Designing an antibody Fv against RuvC

The target is the crossover junction endodeoxyribonuclease RuvC from Nitrospirota: MRILGIDPGSIKCGYGLIEATTPNPSLFYLSSGRIILSARKPLHIRLQELYTSLIDVISEYKPDEIVIEKIFFAKSVRVALSLGHTRGVVLLAASLTGIPIYEYSALEVKKAVVGYGRADKNQVQKLVKEILNIKHLLSSDSADAIALAICHANTKQIQHPSPIYRFTKQI

The starting Fv, numbered sequentially along each chain, is: VH: EVQLQQSGPELVQPGASVKISCKTSGYRFPVLVMHWVKQSHGKSLEWIGGIFWIVGRTSYKQSFKDKATLTVDKSSSTAYMELNSLTSEDSAVYYCATINLVYWGQGTLVTVSA VL: DILLTQSPAILSVSPGERVSFSCRASQSVDKDLHWFQQRINGSPRLLIEYASRSLSGIPSRFSGSGSGTDFTLTINSVESEDIADYYCQQDSYPSWTFGSGTKLEIK

Structure prediction before any mutation:
């Protein structure tokens, strides 16, 4: 099973792809990268480029499931709206390709990867590389996207998810 | 379904060691962390430590650092906790738990006889 | 370590009554506070995660609220099967801690 983690932002969108195998369960790193959106272009063009790039990633790697970070309270309305736009493009790409999409909060990701909710980003990045035996440098955006995928692999084993958690994880 | 099956009750002498097993089954992906928890009779739960299954990294509560040793055997899908230098204060039920503490073993009673 | 103080130690109520369990943290644990039920001779059972999210299969009469330092577990209408010990637990910080527990008794 291939899980694509996506970390949407206003100027950058990180992604990370892992594979989980059976009957000998293991997690494997497959790919990661960043989609750079030119801040000099109008919003609707940036969103079109994001969509096109996401479809290219999906077509190349053929993920079985997509995972994104849950919306959080931003300090400004402008930032919150910008994140909403990029997130909407990710949701649309998943819908049009028929791929199930799931979401997790930053706390859930940190707990799954590091073991506690107040873990910092350096701890997350270090453990992502150790868990998947990654030897090359990762951007923070790519590491966060991979951490989402690892979190999903761990959480998906829960057979009785909470009703609220179920509704926010998959549509 | 995910299941954690622990080894049976132990009756041991003071100063001895005991090794408790926790066999995992019924999951689609590797377990990331196995946790161990102590519960003395009539008392609360106490986290002992955790072991990251894939990398073998351990974390212990300071009070258990010299008492407990956590290991895993990936080939048998079994986690172990060894308790050394047993005293009457180590008499308790010991649990393994995983996947954000959603799945728990049935507990292993350890009794240290006088 | 984060101290979790549960009060009261014992709740004694009649069937159908509403009860609330209190958990207070010695410093903020954000929403990394979880509630467990433990029946006699049973293993702990996770009821509520992240202060307010019920696990699937948990009766709807159980609910949780709070953030930071003050947290509450509520049973809207207590049933005889709810006789158990109830624990809060935090994993906001590396050394995980449990509260001292509250015993629920039915009159």
């Amino acid at each position: 099973m291939r899980i694509l983690g996506i970390d949407p932002g206003s100027i950058k969108c990180g992604y990370g792809l892992i594979e989980a195998t059976t009957p000998n369960p293991s997690l494997f790193y497959l790919s990661s990268g960043r989609i750079i959106l030119s801040a000099r272009k109008p919003l609707h063009i940036r969103l079109q480029e994001l969509y096109t790039s996401l479809i290219d990633v999906i077509s190349e790697y053929k993920p079985d499931e997509i995972v994104i970070e849950k919306i959080f309270f931003a300090k400004s309305v402008r930032v919150a709206l910008s994140l909403g736009h990029t997130r909407g493009v990710v949701l649309l790409a998943a819908s049009l390709t028929g791929i199930p999409i799931y979401e997790y909060s930053a706390l859930e990701v940190k707990k799954a990867v590091v073991g506690y909710g107040r873990a910092d980003k350096n701890q997350v990045q270090k453990l992502v590389k150790e868990i998947l035996n990654i030897k090359h440098l990762l951007s923070s955006d790519s590491a966060d996207a991979i951490a989402l995928a690892i979190c999903h692999a761990n959480t998906k084993q829960i057979q009785h998810p909470s009703p609220i958690y179920r509704f926010t994880k998959q549509i | 379904e995910v299941q954690l099956q622990q080894s049976g009750p132990e009756l041991v002498q003071p100063g001895a060691s005991v090794k408790i097993s926790c066999k995992t089954s019924g999951y689609r992906f590797p377990v990331l962390v196995m946790h161990w928890v102590k519960q003395s009779h009539g008392k609360s739960l106490e986290w002992i430590g955790g072991i990251f299954w894939i990398v073998g990294r351990t974390s212990y509560k300071q009070s258990f650092k010299d008492k407990a040793t956590l290991t895993v055997d990936k080939s048998s899908s079994t986690a172990y906790m060894e308790l050394n230098s047993l005293t009457s204060e180590d008499s308790a039920v010991y649990y393994c738990a995983t996947i954000n503490l959603v799945y728990w073993g049935q507990g292993t009673l350890v009794t240290v006889s006088a | 370590d984060i101290l979790l103080t549960q009060s009261p130690a014992i709740l004694s109520v009649s069937p159908g009554e509403r009860v609330s369990f209190s958990c207070r943290a010695s410093q903020s644990v954000d929403k990394d506070l979880h509630w467990f039920q433990q029946r006699i001779n049973g293993s702990p059972r996770l009821l509520i995660e992240y202060a307010s999210r019920s696990l699937s299969g948990i009766p709807s009469r159980f609910s949780g609220s709070g953030s930071g330092t003050d947290f509450t577990l509520t049973i809207n209408s207590v049933e005889s099967e709810d006789i158990a010990d109830y624990y809060c637990q935090q994993d906001s910080y590396p050394s995980w801690t449990f509260g001292s527990g509250t015993k629920l008794e039915i009159k």

All structures and binding effects here are computed rather than measured, and may be mistaken.

1. The first mutant carries VL D32R in CDR-L1, where Asp32 only grazes target Leu107 and Gly117. It is predicted to bind far worse than the starting design, which remains the reference, meaning the best design so far. The mutant cannot be placed reliably on the target. A plausible cause is that Arg brings bulk and positive charge near target Lys111 and Arg118.

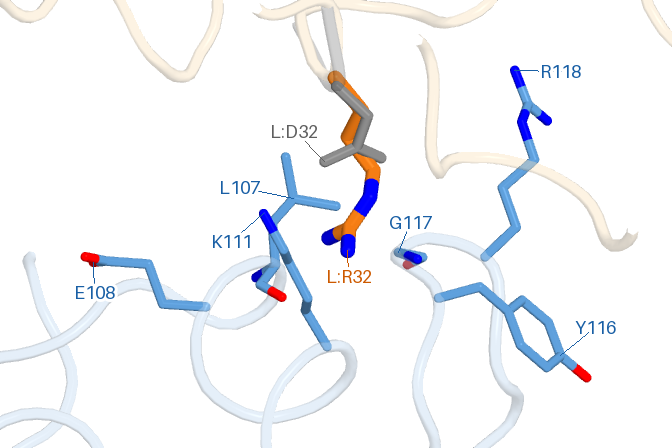
VL D32R overlaid on the reference pose, with the old side chain gray, the new one orange and target residues, including Leu107, Lys111 and Arg118, blue. These views use one predicted model apiece and draw its polar contacts as dashes; the text follows the consensus of the predictions, so the two can differ.

2. VL D91N alters a CDR-L3 Asp that forms a salt bridge with target Lys111 and a backbone hydrogen bond with target Gly117. Predicted affinity falls, and the reference stands. The modelled binding arrangement is too uncertain to supply contacts. Perhaps Asn fills the space beside the lysine without balancing its charge.

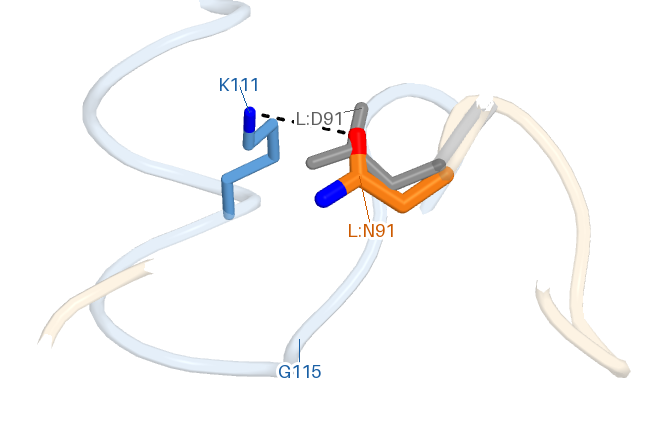
VL D91N beside target Lys111 and Gly115.

3. VH V33L in CDR-H1 comes together with VL D91G. VH Val33 has no consistent target contact, while VL Asp91 pairs with target Lys111. The mutant comes out ahead in the prediction and becomes the reference. VH Leu33 brushes target Gly115, VL Gly91 keeps the backbone bond to target Gly117, and VL Asp32 takes over the salt bridge. Removing the side chain at VL 91 may allow this change of partner in a way Asn does not, though neither replacement can be credited alone.

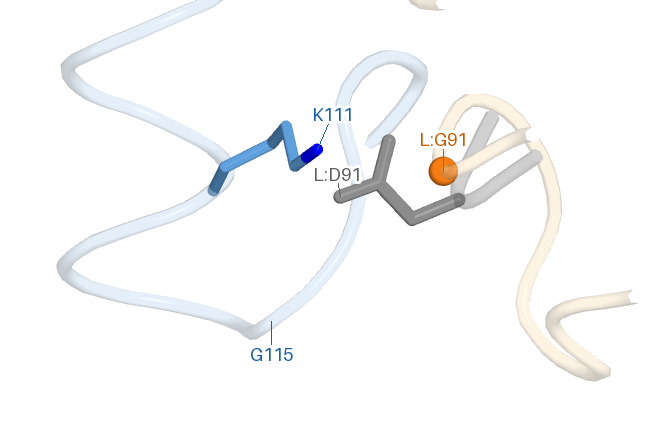
VL D91G with target Lys111 and Gly115.

4. In CDR-H1, VH R28V replaces an Arg in faint contact with target Thr21, Thr22, Pro25 and Gln157. The replacement is predicted to be harmful and is dropped. VH Val28 makes a backbone hydrogen bond to target Gln157, so the contacts do not explain the loss.

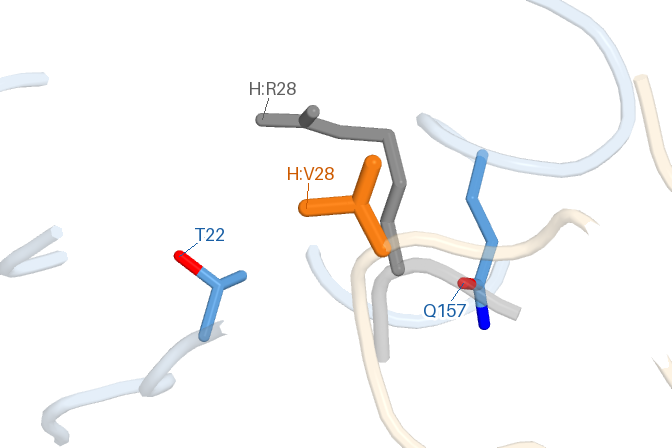
VH R28V near target Thr22 and Gln157.

5. VH F29V in CDR-H1 is paired with VL P94G in CDR-L3. VH Phe29 lies against target Met1, Ala20, Ala153, Lys156 and Gln157, and VL Pro94 against target Tyr116. Predicted affinity is about the same, and neither is kept. VH Val29 contacts target Leu27, Ala153 and Gln157, while VL Gly94 hardly reaches the tyrosine. A smaller hydrophobic residue at VH 29 may preserve enough packing.

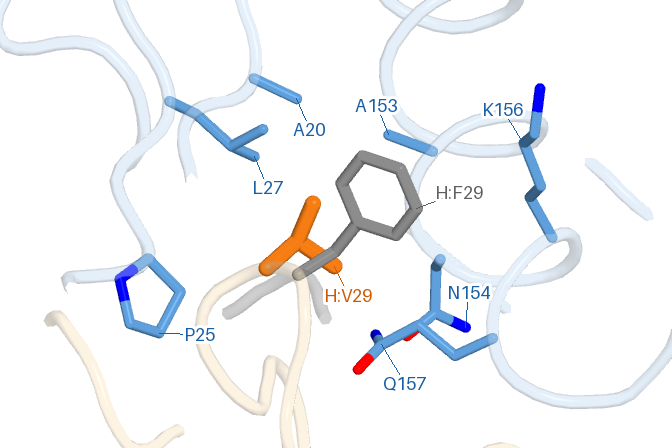
VH F29V among target Ala20, Leu27, Ala153, Lys156 and Gln157.

6. This mutant combines VH Y103F in CDR-H3 with VL S56D in CDR-L2. VH Tyr103 rests on target Ile158 and hydrogen-bonds to the target backbone at Gln157 and Ile158; VL Ser56 has no stable partner. The pair ranks level with the reference and is not adopted. VH Phe103 touches both target residues without those bonds, and VL Asp56 meets target Gln159. The ring may matter more than its hydroxyl, unless the Asp compensates.

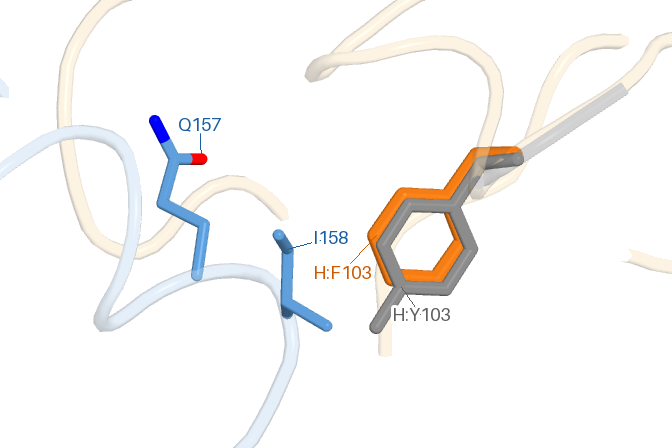
VH Y103F against target Gln157 and Ile158.

7. VH R28A shortens the Arg that skims target Thr21, Thr22, Pro25 and Gln157. It is predicted to be harmless but brings no gain, so Arg stays. Ala keeps similar light contacts, while others shift elsewhere in the interface. The long, charged side chain appears to contribute little.

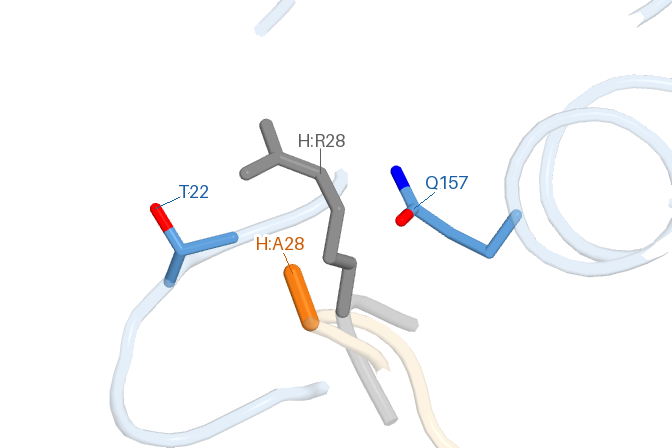
VH R28A near target Thr22 and Gln157.

8. VL S56L puts a hydrophobic residue in CDR-L2, where Ser makes no lasting target contact. Predicted binding hardly moves, and the reference is unchanged. Leu reaches target His160, but this contact is probably too peripheral to matter, as with Asp at the same position.

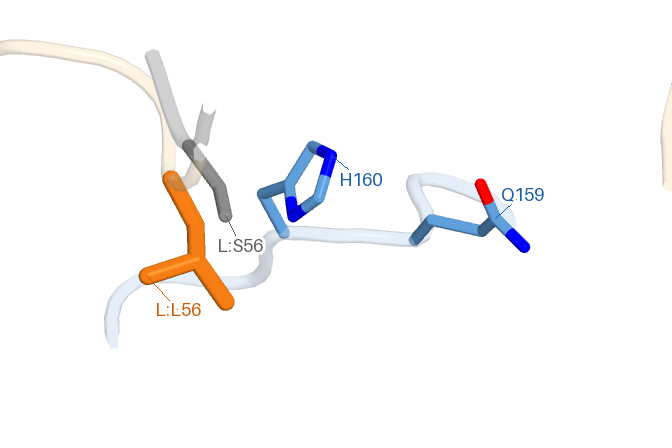
VL S56L beside target Gln159 and His160.

9. VH V102L enlarges a CDR-H3 residue that sits against target Ile158. The mutant comes out behind in the prediction and is set aside. Leu still touches the isoleucine, but VH Leu32 loses target Ile150, VL Ser92 its packing against target Arg118, and VL Trp96 its packing against target Gly115. The extra bulk may nudge the whole Fv out of position.

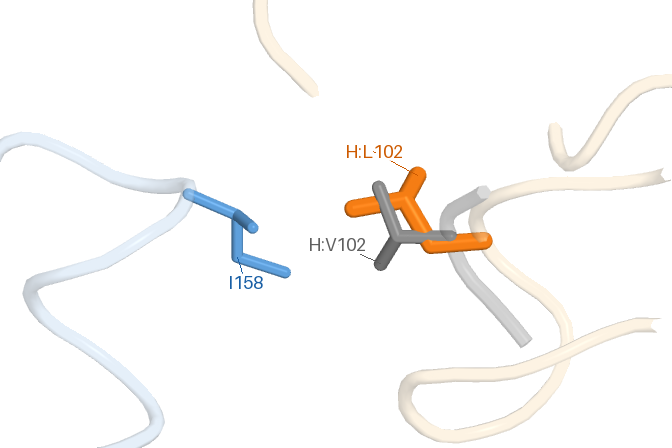
VH V102L against target Ile158.

10. In CDR-L3, VL S92F replaces a Ser that touches target Arg118 and shares a backbone hydrogen bond with it. Predicted affinity rises, making this the reference. Phe covers target Leu107, Gly117 and Arg118, with backbone bonds to the latter two, and VL Trp96 gains contact with target Lys111. The added packing seems to outweigh the polar bonds that VL Ser28, Asp30 and Tyr93 no longer make to target Arg118.

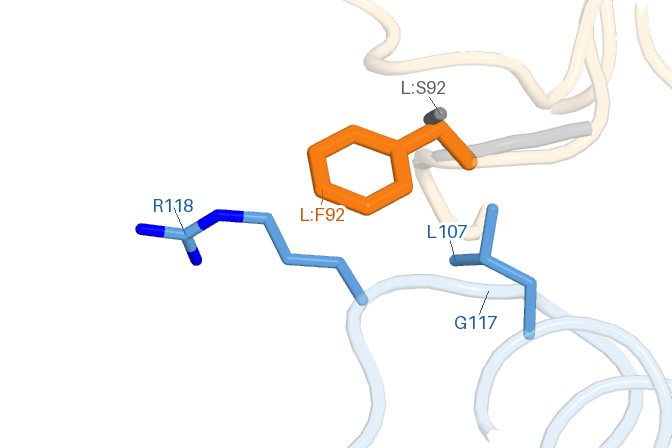
VL S92F with target Leu107, Gly117 and Arg118.

11. VH R28T accompanies VL P94E. In the current reference, VH Arg28 bonds through its backbone to target Gln157, and VL Pro94 leans on target Tyr116. The mutant is predicted to bind better, and both replacements carry forward. VH Thr28 keeps the backbone bond, adds another hydrogen bond to the glutamine and contacts target Thr22; VL Glu94 stays against the tyrosine. The Thr hydroxyl may offer something that the similarly shaped Val lacks, but the gain could equally come from Glu.

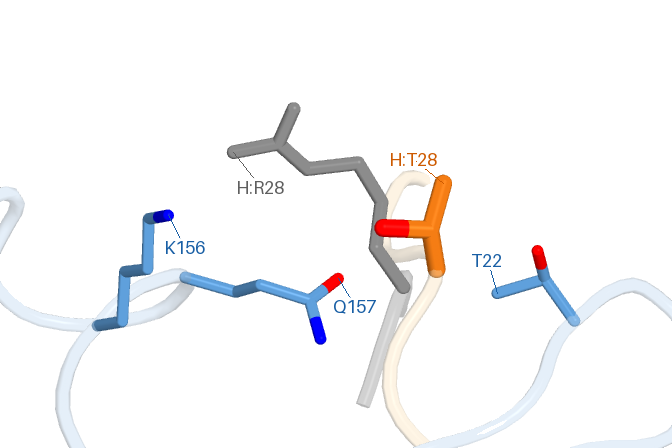
VH R28T near target Thr22, Lys156 and Gln157.

12. VH I99T in CDR-H3 and VL Y93Q in CDR-L3 introduce smaller, polar residues. VH Ile99 contacts target Ala112 and Ile158, and VL Tyr93 lies along target Arg118. The prediction shows no clear difference, so the reference holds. VH Thr99 only brushes target Asn154, and VL Gln93 target Tyr116 and Arg118. Contacts gained elsewhere, such as VH Ile54 with target Ile131, may offset the lost packing.

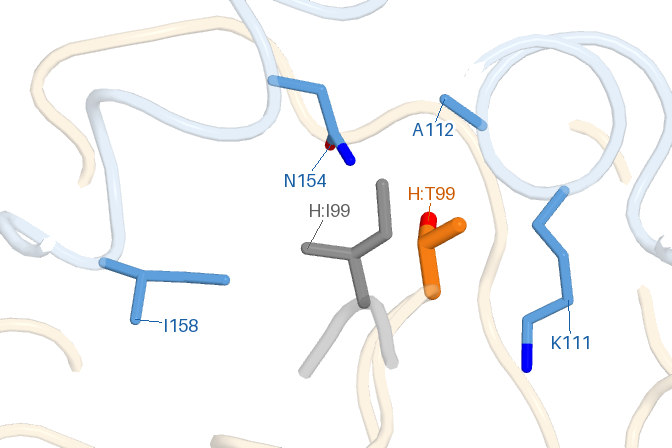
VH I99T among target Lys111, Ala112, Asn154 and Ile158.

13. VH I99F places a ring where Ile meets target Ala112 and Ile158. This mutant ranks about equal to the reference and is not kept. Phe retains both contacts and adds target Asn154, while VH Val2 loses target Ile158. The position seems tolerant of different sizes.

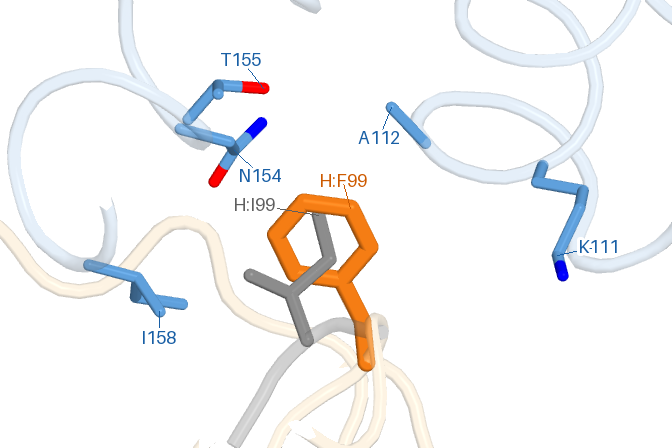
VH I99F among target Ala112, Asn154 and Ile158.

14. VH F52H exchanges rings in CDR-H2, where Phe lies over target Val113, Val114 and Gly115. The replacement is predicted to be helpful and is kept. His hydrogen-bonds to the backbone of target Val113 and touches target Ile131, as VH Ile54 now does, although VH Thr28 loses its extra hydrogen bond. A polar ring probably suits this stretch of backbone because it can satisfy a group that Phe can only cover.

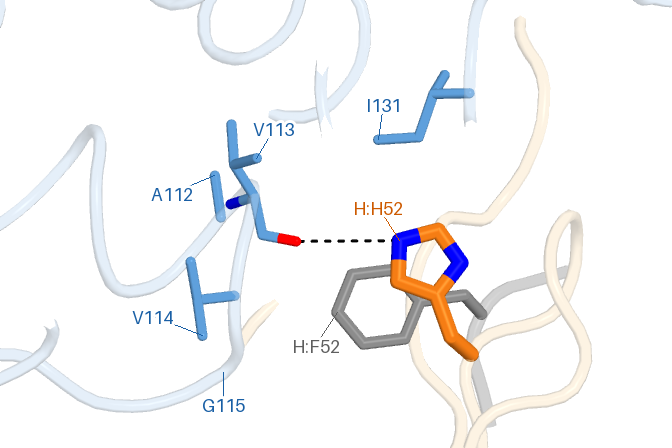
VH F52H beside target Val113, Val114, Gly115 and Ile131.

The best design overall is mutant 14, carrying VH R28T, V33L and F52H with VL D91G, S92F and P94E. It is predicted to bind far better than the start, and its interface is modelled with confidence.

Its sequence is: VH: EVQLQQSGPELVQPGASVKISCKTSGYTFPVLLMHWVKQSHGKSLEWIGGIHWIVGRTSYKQSFKDKATLTVDKSSSTAYMELNSLTSEDSAVYYCATINLVYWGQGTLVTVSA VL: DILLTQSPAILSVSPGERVSFSCRASQSVDKDLHWFQQRINGSPRLLIEYASRSLSGIPSRFSGSGSGTDFTLTINSVESEDIADYYCQQGFYESWTFGSGTKLEIK

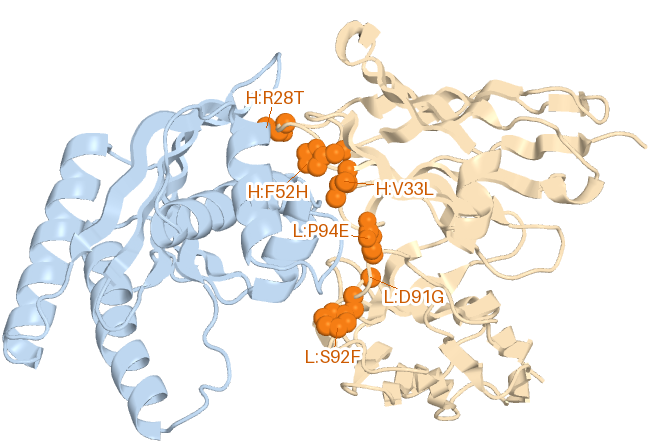
The whole final complex, with the target pale blue, the binder pale orange and side chains that differ from the start as orange spheres.

Against this target, the predictions favor an acidic partner for target Lys111, supplied by VL Asp32 when VL 91 is Gly. They also favor an aromatic residue at VL 92 over target Leu107, Gly117 and Arg118, supported by CDR-L3 backbone hydrogen bonds, and a hydrogen-bonding ring at VH 52 facing the backbone of target Val113. Elsewhere, VH Phe29 and Pro30 provide hydrophobic packing and backbone bonds to target Gln157, while a compact Val at VH 102 and a ring at VH 103 hold target Ile158. VH Leu33 with VL Gly91, and VH Thr28 with VL Glu94, are supported only as pairs.

The predictions argue against Arg at VL 32, Asn at VL 91, Val at VH 28 and Leu at VH 102. VL 56 and VH 99 appear permissive, and an extra contact at either brings no predicted gain.